User: The target is the hypervirulence associated protein TUDOR domain-containing protein from Actinomycetota.

Target sequence: MSGPFRQGDEVAWNHAQGESTGRVKQIHKERIEFEGQAFNGSEDDPVYIVESDDTGARAAHKQGALRRVGD

Starting binder: SRYYVRNPDLRRIARMIERLQRYIRRHPHDYRRIRRMFARIEREFERVLRRHGLRRYMPNLERIMRALAEGWALQSVAEVLENLVERIDRENQ

The two are predicted to dock like this:
């Protein structure tokens, strides 16, 4: 169901106003900062940068926040 | 590994975030309740920052709440809130 994901995978997540879909653009298996926020990626729990299909905006998501679309 | 929050007020906020994370897992589509839980955490967080002379972290909290409004995953927002609690506690021992 959930990851691991690859670049280009279509994913979905819940946010404050509903559900969005988008595509995985980057995968980080280390600590990163994204838009001023720290995310602790690891080999077993990567951080994904995802681009929203609805808005084109990017956001960082841990593996557990994402679901695979179309499986 | 898990960080132990030393400041009792910040630890209370961390427990509120943990409760929110559990609620999101069980009821991921209850957006209205989840938004109210985030708002409650924000208010309590702001109160604690003012009480302890830590207003310099207000912009960090505000950015996180903006990310929530901008459609970041609920779990991601909760995680960065938790990370901010831990950072503040660590930096102000």
């Amino acid at each position: 169901m959930s990851g691991p994901f690859r670049q280009g995978d279509e994913v979905a997540w819940n946010h404050a106003q509903g559900e969005s879909t988008g595509r995985v653009k980057q995968i980080h298996k280390e600590r990163i900062e994204f838009e001023g926020q720290a995310f602790n990626g690891s080999e077993d729990d990567p951080v994904y940068i995802v681009e929203s299909d609805d808005t084109g905006a990017r956001a960082a998501h841990k593996q557990g926040a994402l679901r695979r679309v179309g499986d | 590994s898990r960080y132990y929050v030393r400041n009792p007020d910040l630890r209370r906020i961390a427990r509120m975030i943990e409760r929110l994370q559990r609620y999101i897992r069980r009821h991921p589509h209850d957006y209205r309740r989840i938004r109210r839980m985030f708002a409650r955490i924000e208010r309590e967080f702001e109160r604690v920052l003012r009480r302890h002379g830590l207003r310099r972290y207000m912009p960090n909290l505000e950015r996180i709440m903006r990310a929530l409004a901008e459609g970041w995953a609920l779990q991601s927002v909760a995680e960065v809130l938790e990370n901010l609690v831990e950072r503040i506690d660590r930096e102000n021992q």

Model: All structures and binding changes here are computed predictions, not measurements.

User: The first trial mutates the binder with Tyr31Leu + Gly71Pro + Val80Ile. What happens?

Model: Tyr31 hydrogen bonds to target Asn14 and lies against His15, Ala16 and Gly18. The backbone of loop residue Gly71 bonds to target Trp13, and Val80 touches target Gln37 and Phe39. The predicted effect is strongly negative, so the starting design remains the running best. No reliable bound arrangement emerges. Proline may distort the loop, and leucine lacks tyrosine's hydroxyl, but the three mutations cannot be judged separately.

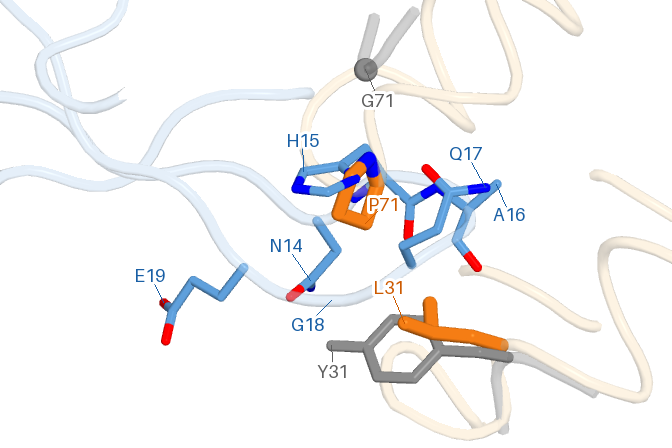
Tyr31Leu and Gly71Pro laid onto the earlier pose, with old side chains gray, new ones orange and target residues Asn14 through Glu19 blue. Only one of the repeated predictions is pictured each time, with dashes for its possible hydrogen bonds; a bond that most other predictions lack is treated as absent in the text.

User: What about Leu68Phe + Leu74Phe + Val80Gln?

Model: Leu68 in helix 3 touches target Ala16. In helix 4, Leu74 rests along target Asn14 to Ala16, pairing backbones with Asn14, while Val80 meets target Gln37 and Phe39. The combination is predicted to strengthen binding and becomes the running best.

Both phenylalanines preserve the leucines' contacts, and Gln80 adds hydrogen bonds to target Gln37 and the Ala38 backbone. Binder Ala69 gains a backbone bond to target Gln17, though binder Tyr31 and Ile64 give up some packing. The added bonds and broader rings may each help.

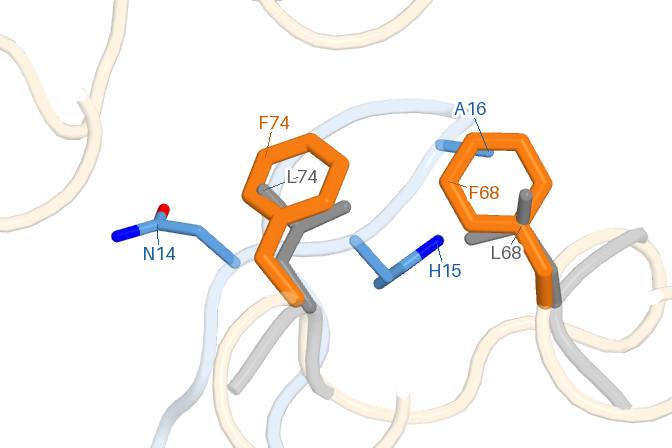
Leu74Phe and Leu68Phe beside target Asn14, His15 and Ala16.

User: How does Ala73Leu fare?

Model: Ala73 sits in the binder's loop before helix 4, against target Trp13 and His61. Predicted binding is sharply reduced, and the mutation is dropped. The binder has no dependable placement, which suggests that leucine is too bulky for the space beside these two rings.

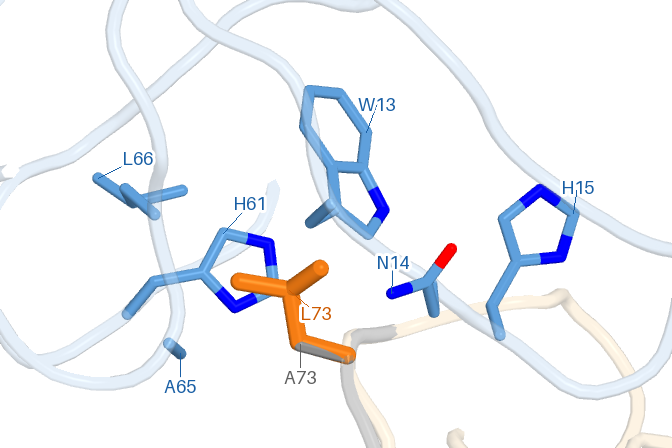
Ala73Leu laid onto the earlier pose near target Trp13, His61 and Ala65.

User: And Phe68Arg?

Model: Phe68 covers target Ala16. The mutation is predicted to weaken binding greatly, so phenylalanine stays. Arginine only grazes target Ala16 and Gln17. Its flexible, charged side chain probably makes a poorer cover for a methyl group than a hydrophobic one does.

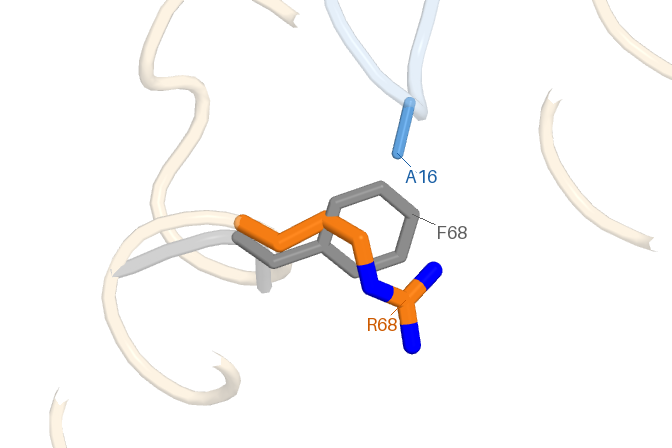
Phe68Arg next to target Ala16.

User: What does Ile17Val do?

Model: Ile17, in the binder's first helix, has no lasting contact with the target. The mutation is predicted to be neutral and is not kept. Valine makes no lasting contact either, so removing one carbon here presumably leaves the interface undisturbed.

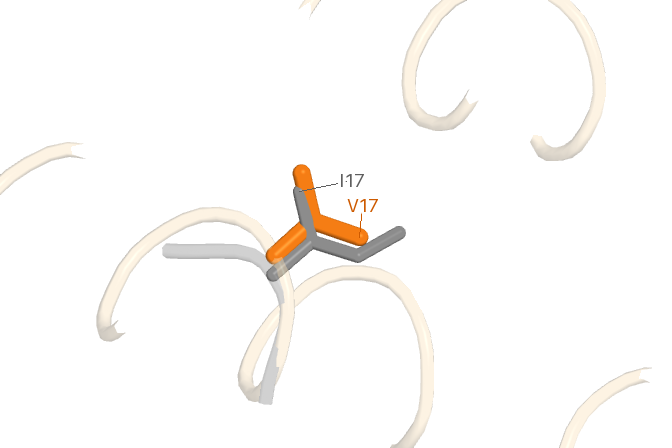
Ile17Val, with no target residue close enough to be drawn.

User: How about Ala73Thr?

Model: The alanine's methyl group nestles against target Trp13 and His61. Threonine is predicted to be strongly deleterious, and Ala73 remains. No convincing complex forms in the model. Threonine is only modestly larger, but it branches right beside the backbone, where room may be scarcest.

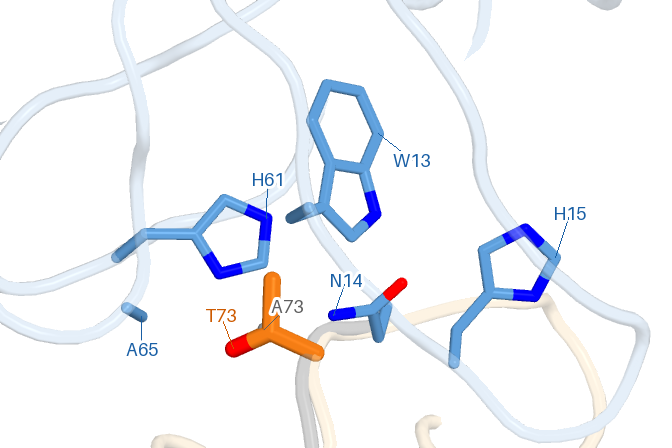
Ala73Thr laid onto the earlier pose beside target Trp13, His15 and His61.

User: What happens with Trp72Leu?

Model: From the same binder loop, Trp72 spans target Phe34, Phe39, Ala59 and Ala60. Leucine is predicted to diminish binding severely and is discarded. It touches only target His61. Binder Ser76 also loses its hydrogen bond to the target's Ala60 backbone, and binder Gln80 its bond to target Gln37. The large ring therefore seems both to cover a hydrophobic patch and to position its neighbors.

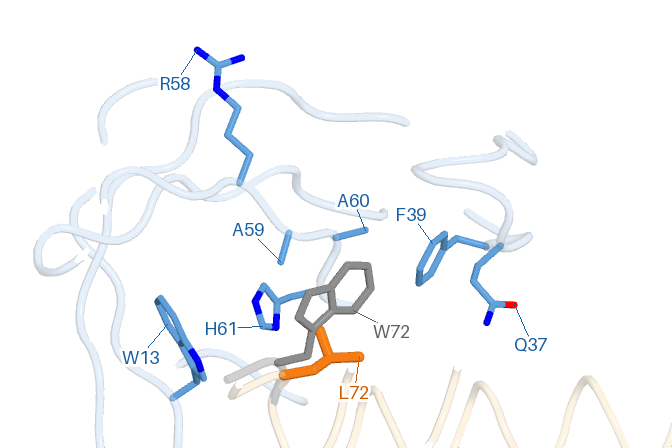
Trp72Leu among target Phe39, Ala59, Ala60 and His61.

User: What comes of Phe68Tyr + Ala73Val + Glu79Asp?

Model: Phe68 touches target Ala16, Ala73 meets target Trp13 and His61, and Glu79 forms a salt bridge with target Lys62. The predicted effect is large and negative, leaving the running best as it is. The variant cannot be placed with confidence. Branched Val73 is a plausible culprit given the leucine and threonine results, although the added hydroxyl or shorter acid could contribute.

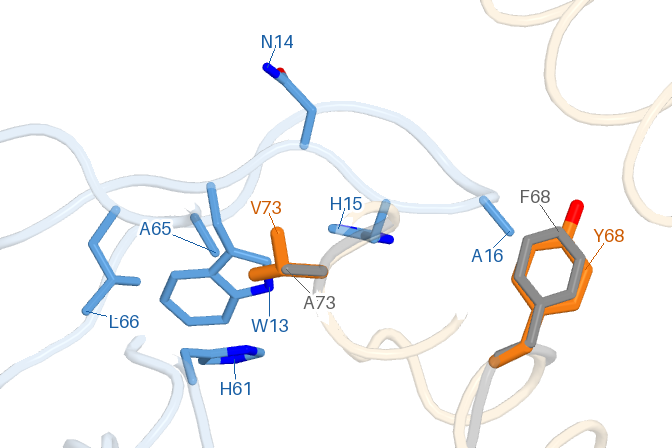
Ala73Val and Phe68Tyr laid onto the earlier pose near target Trp13, Ala16 and His61.

User: And Trp72Phe?

Model: Trp72 lies across target Phe34, Phe39, Ala59 and Ala60. With phenylalanine, predicted binding is greatly reduced, so tryptophan stays. The smaller ring retains only target Ala59, and binder Ser76 again loses its bond to target Ala60. Aromatic character alone is apparently insufficient, and reach or a polar group may also matter.

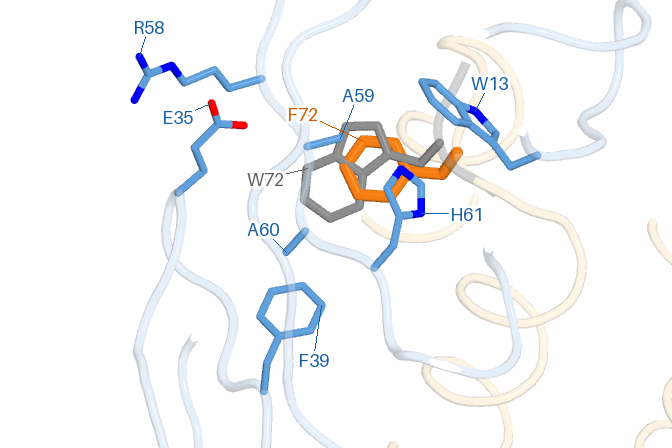
Trp72Phe with target Glu35, Phe39, Ala59 and Ala60.

User: What about Tyr31Gly + Trp72Met + Phe74Asp?

Model: Tyr31 hydrogen bonds to target Asn14, Trp72 covers the patch around target Phe39, and Phe74 follows target Asn14 to Ala16. This set is predicted to be highly deleterious and is rejected. It yields no trustworthy binding geometry. Removing three aromatic rings probably strips away much of the packing, though no single loss can be blamed.

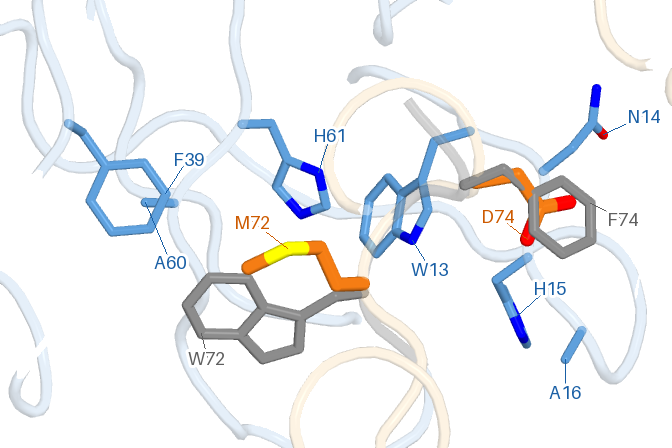
Trp72Met and Phe74Asp near target Asn14, Ala16, Phe39 and His61.

User: How does His29Tyr + Trp72Tyr + Gln75Glu turn out?

Model: Loop residue His29 brushes target Asn14, Trp72 spans target Phe34, Phe39, Ala59 and Ala60, and Gln75 touches target Ala65. Predicted binding is essentially unchanged, so none is carried forward.

Tyr29 settles against target Asn14, and Glu75 keeps the contact with target Ala65. Tyr72 meets target Phe39, Ala59, Ala60 and His61 and hydrogen bonds to Glu35. Its hydroxyl may supply an anchor that phenylalanine lacks, but the accompanying mutations could be masking a cost.

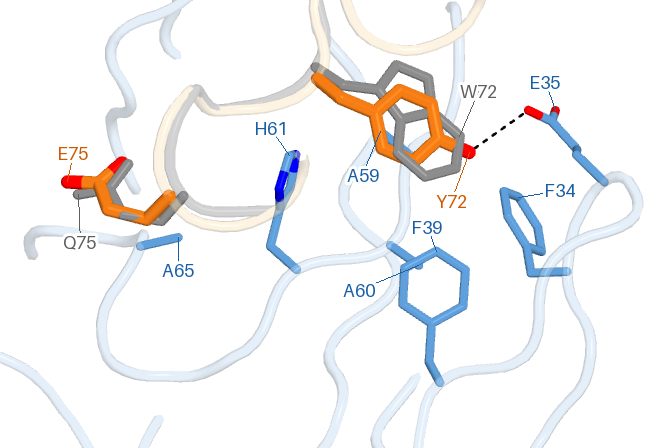
Trp72Tyr and Gln75Glu with target Glu35, Phe39, His61 and Ala65.

User: What does Glu70Arg do?

Model: Glu70, in helix 3, holds its negative charge close to target Glu35. The mutation is predicted to boost binding and joins the running best. Arg70 forms a salt bridge with that glutamate, so the likely explanation is that attraction replaces repulsion.

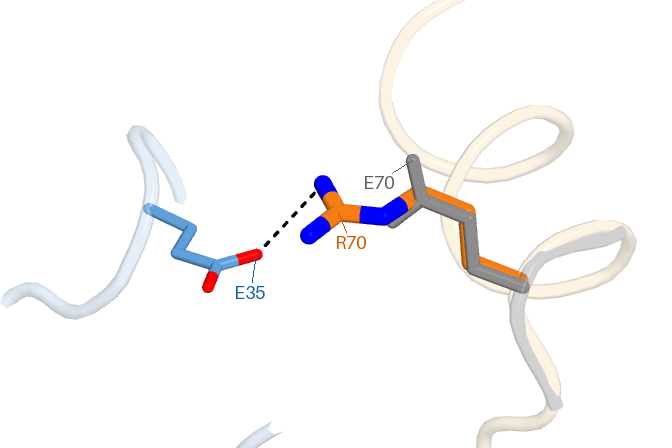
Glu70Arg beside target Glu35.

User: And Ser76Thr?

Model: Ser76, in helix 4, hydrogen bonds to target His61. The predicted effect is positive, and threonine is carried forward. It preserves the bond while adding packing against target Phe39 and His61, plausibly through its extra methyl group. That appears to outweigh losing the salt bridge between binder Glu79 and target Lys62.

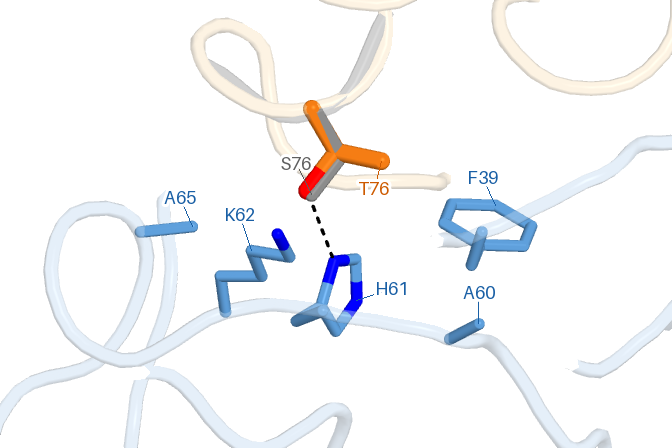
Ser76Thr among target Phe39, His61 and Lys62.

User: How does Ala73Glu fare?

Model: In the running best, Ala73 touches target Trp13. Glutamate is predicted to weaken binding and is not adopted. It reaches target Trp13, His61 and Ala65, with a backbone hydrogen bond to His61. However, binder Arg63 loses contact with target Gly36 and Gln37, and binder Gln75 with target Ala65. This flexible side chain may squeeze into the tight site only by displacing other parts of the binder.

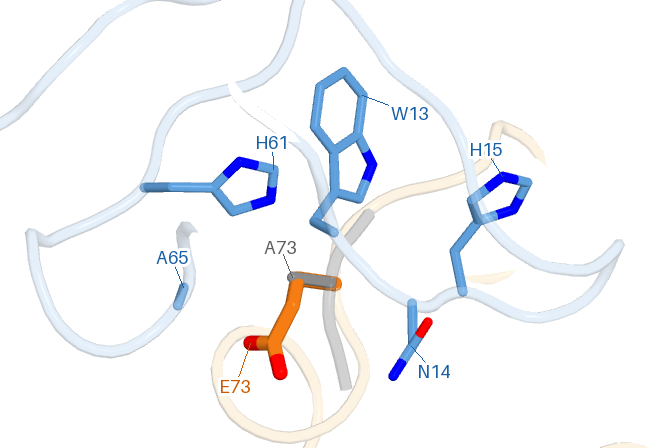
Ala73Glu near target Trp13, His61 and Ala65.

User: What about Gln80Leu?

Model: Gln80 hydrogen bonds to target Gln37 and the Ala38 backbone, and leans on Phe39. Leucine is predicted to be about neutral, so glutamine remains. Leu80 lies against target Gln37 and Phe39, and binder Trp72 gains contact with Gln37 too. Packing may compensate for the lost bonds, which cautions against crediting those bonds alone for the earlier triple mutation's gain.

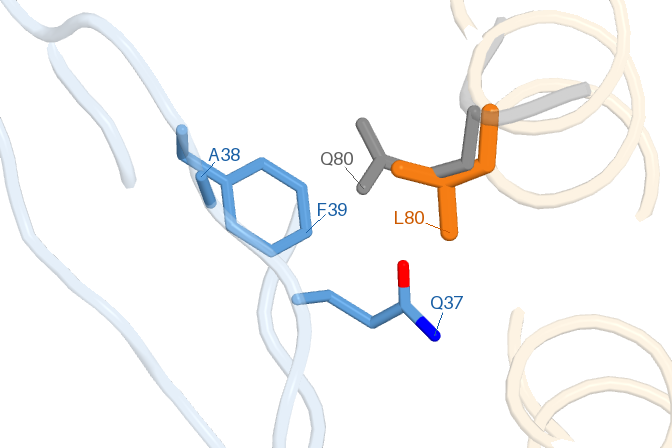
Gln80Leu beside target Gln37, Ala38 and Phe39.

User: What happens with His29Ser?

Model: His29 makes only glancing contact with target Asn14. Predicted binding is roughly unchanged, and histidine stays. Both Ser29 and the backbone of binder Pro28 form hydrogen bonds to that asparagine. These contacts do not explain the flat result, though they may merely replace bonds to water.

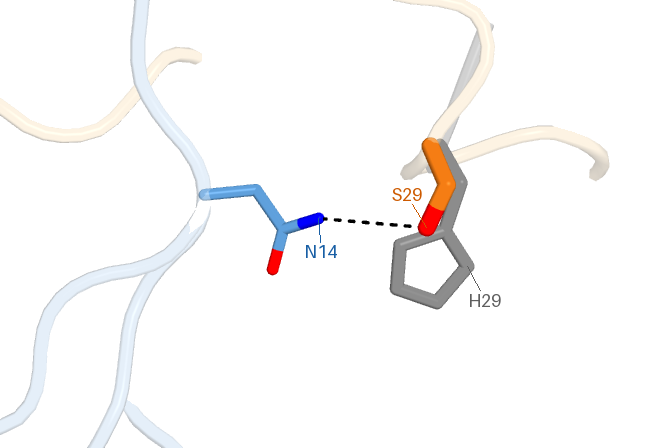
His29Ser next to target Asn14.

User: And Trp72Leu, now alongside Arg70 and Thr76?

Model: Here Trp72 contacts target Phe34, Glu35, Phe39, Ala59, Ala60 and His61. The mutation is again predicted to diminish binding greatly and is dropped. Leucine retains only target His61, while binder Thr76 parts from target Phe39 and binder Gln80 loses its bond to target Gln37. The gains elsewhere apparently cannot replace the broad ring.

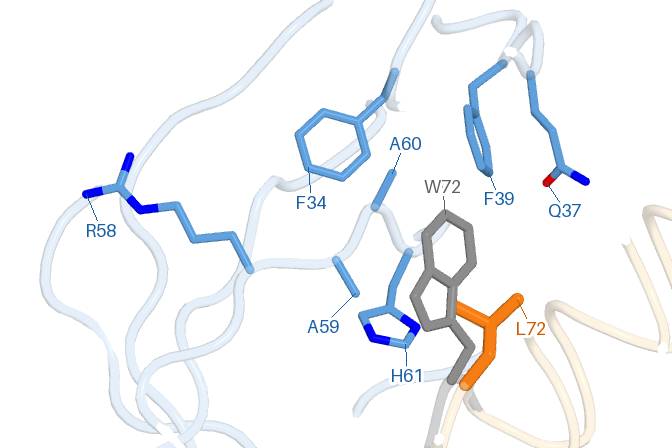
Trp72Leu with target Phe34, Gln37, Phe39 and His61.

User: Which design is best overall?

Model: It carries Leu68Phe + Glu70Arg + Leu74Phe + Ser76Thr + Val80Gln. Its predicted binding is greatly improved over the start, and its interface is modelled with confidence.

Final binder: SRYYVRNPDLRRIARMIERLQRYIRRHPHDYRRIRRMFARIEREFERVLRRHGLRRYMPNLERIMRAFARGWAFQTVAEQLENLVERIDRENQ

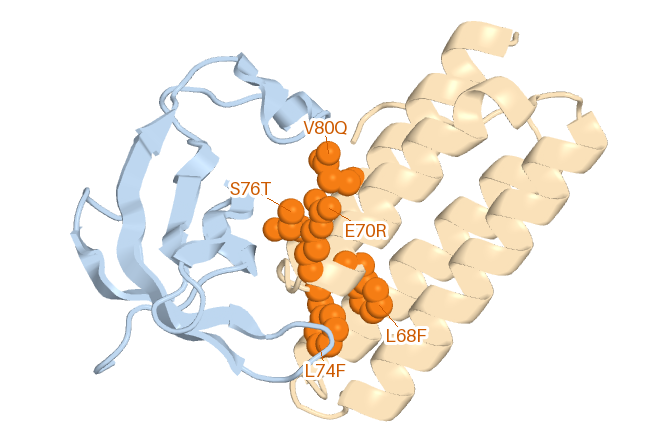
The whole final complex, with the target pale blue, the binder pale orange and side chains that differ from the start as orange spheres.

User: What does this target want from a binder?

Model: The predictions favor an interface centered on the binder's loop at positions 71 to 73. Position 72 suits tryptophan, spread over the target patch around Phe34, Phe39 and Ala59, with tyrosine a possible substitute seen only in combination. Position 73 suits a small alanine against target Trp13. The backbones of binder Gly71 and Phe74 bond to target Trp13 and Asn14, respectively.

Around that center, they favor hydrophobic side chains at binder positions 68 and 74, near target Ala16, with binder Tyr31 and Arg35 hydrogen bonding to the same stretch. Threonine at 76 offers both a hydroxyl and packing for target His61, and position 80 accepts glutamine or leucine. Arginine is preferred to glutamate at 70, near target Glu35, although its salt bridge is not among the final model's contacts.

The predictions argue against enlarging Ala73, reducing Trp72 to leucine or phenylalanine, and putting arginine at 68. They also suggest that an extra hydrogen bond is no guarantee of a gain, especially when it costs neighboring contacts.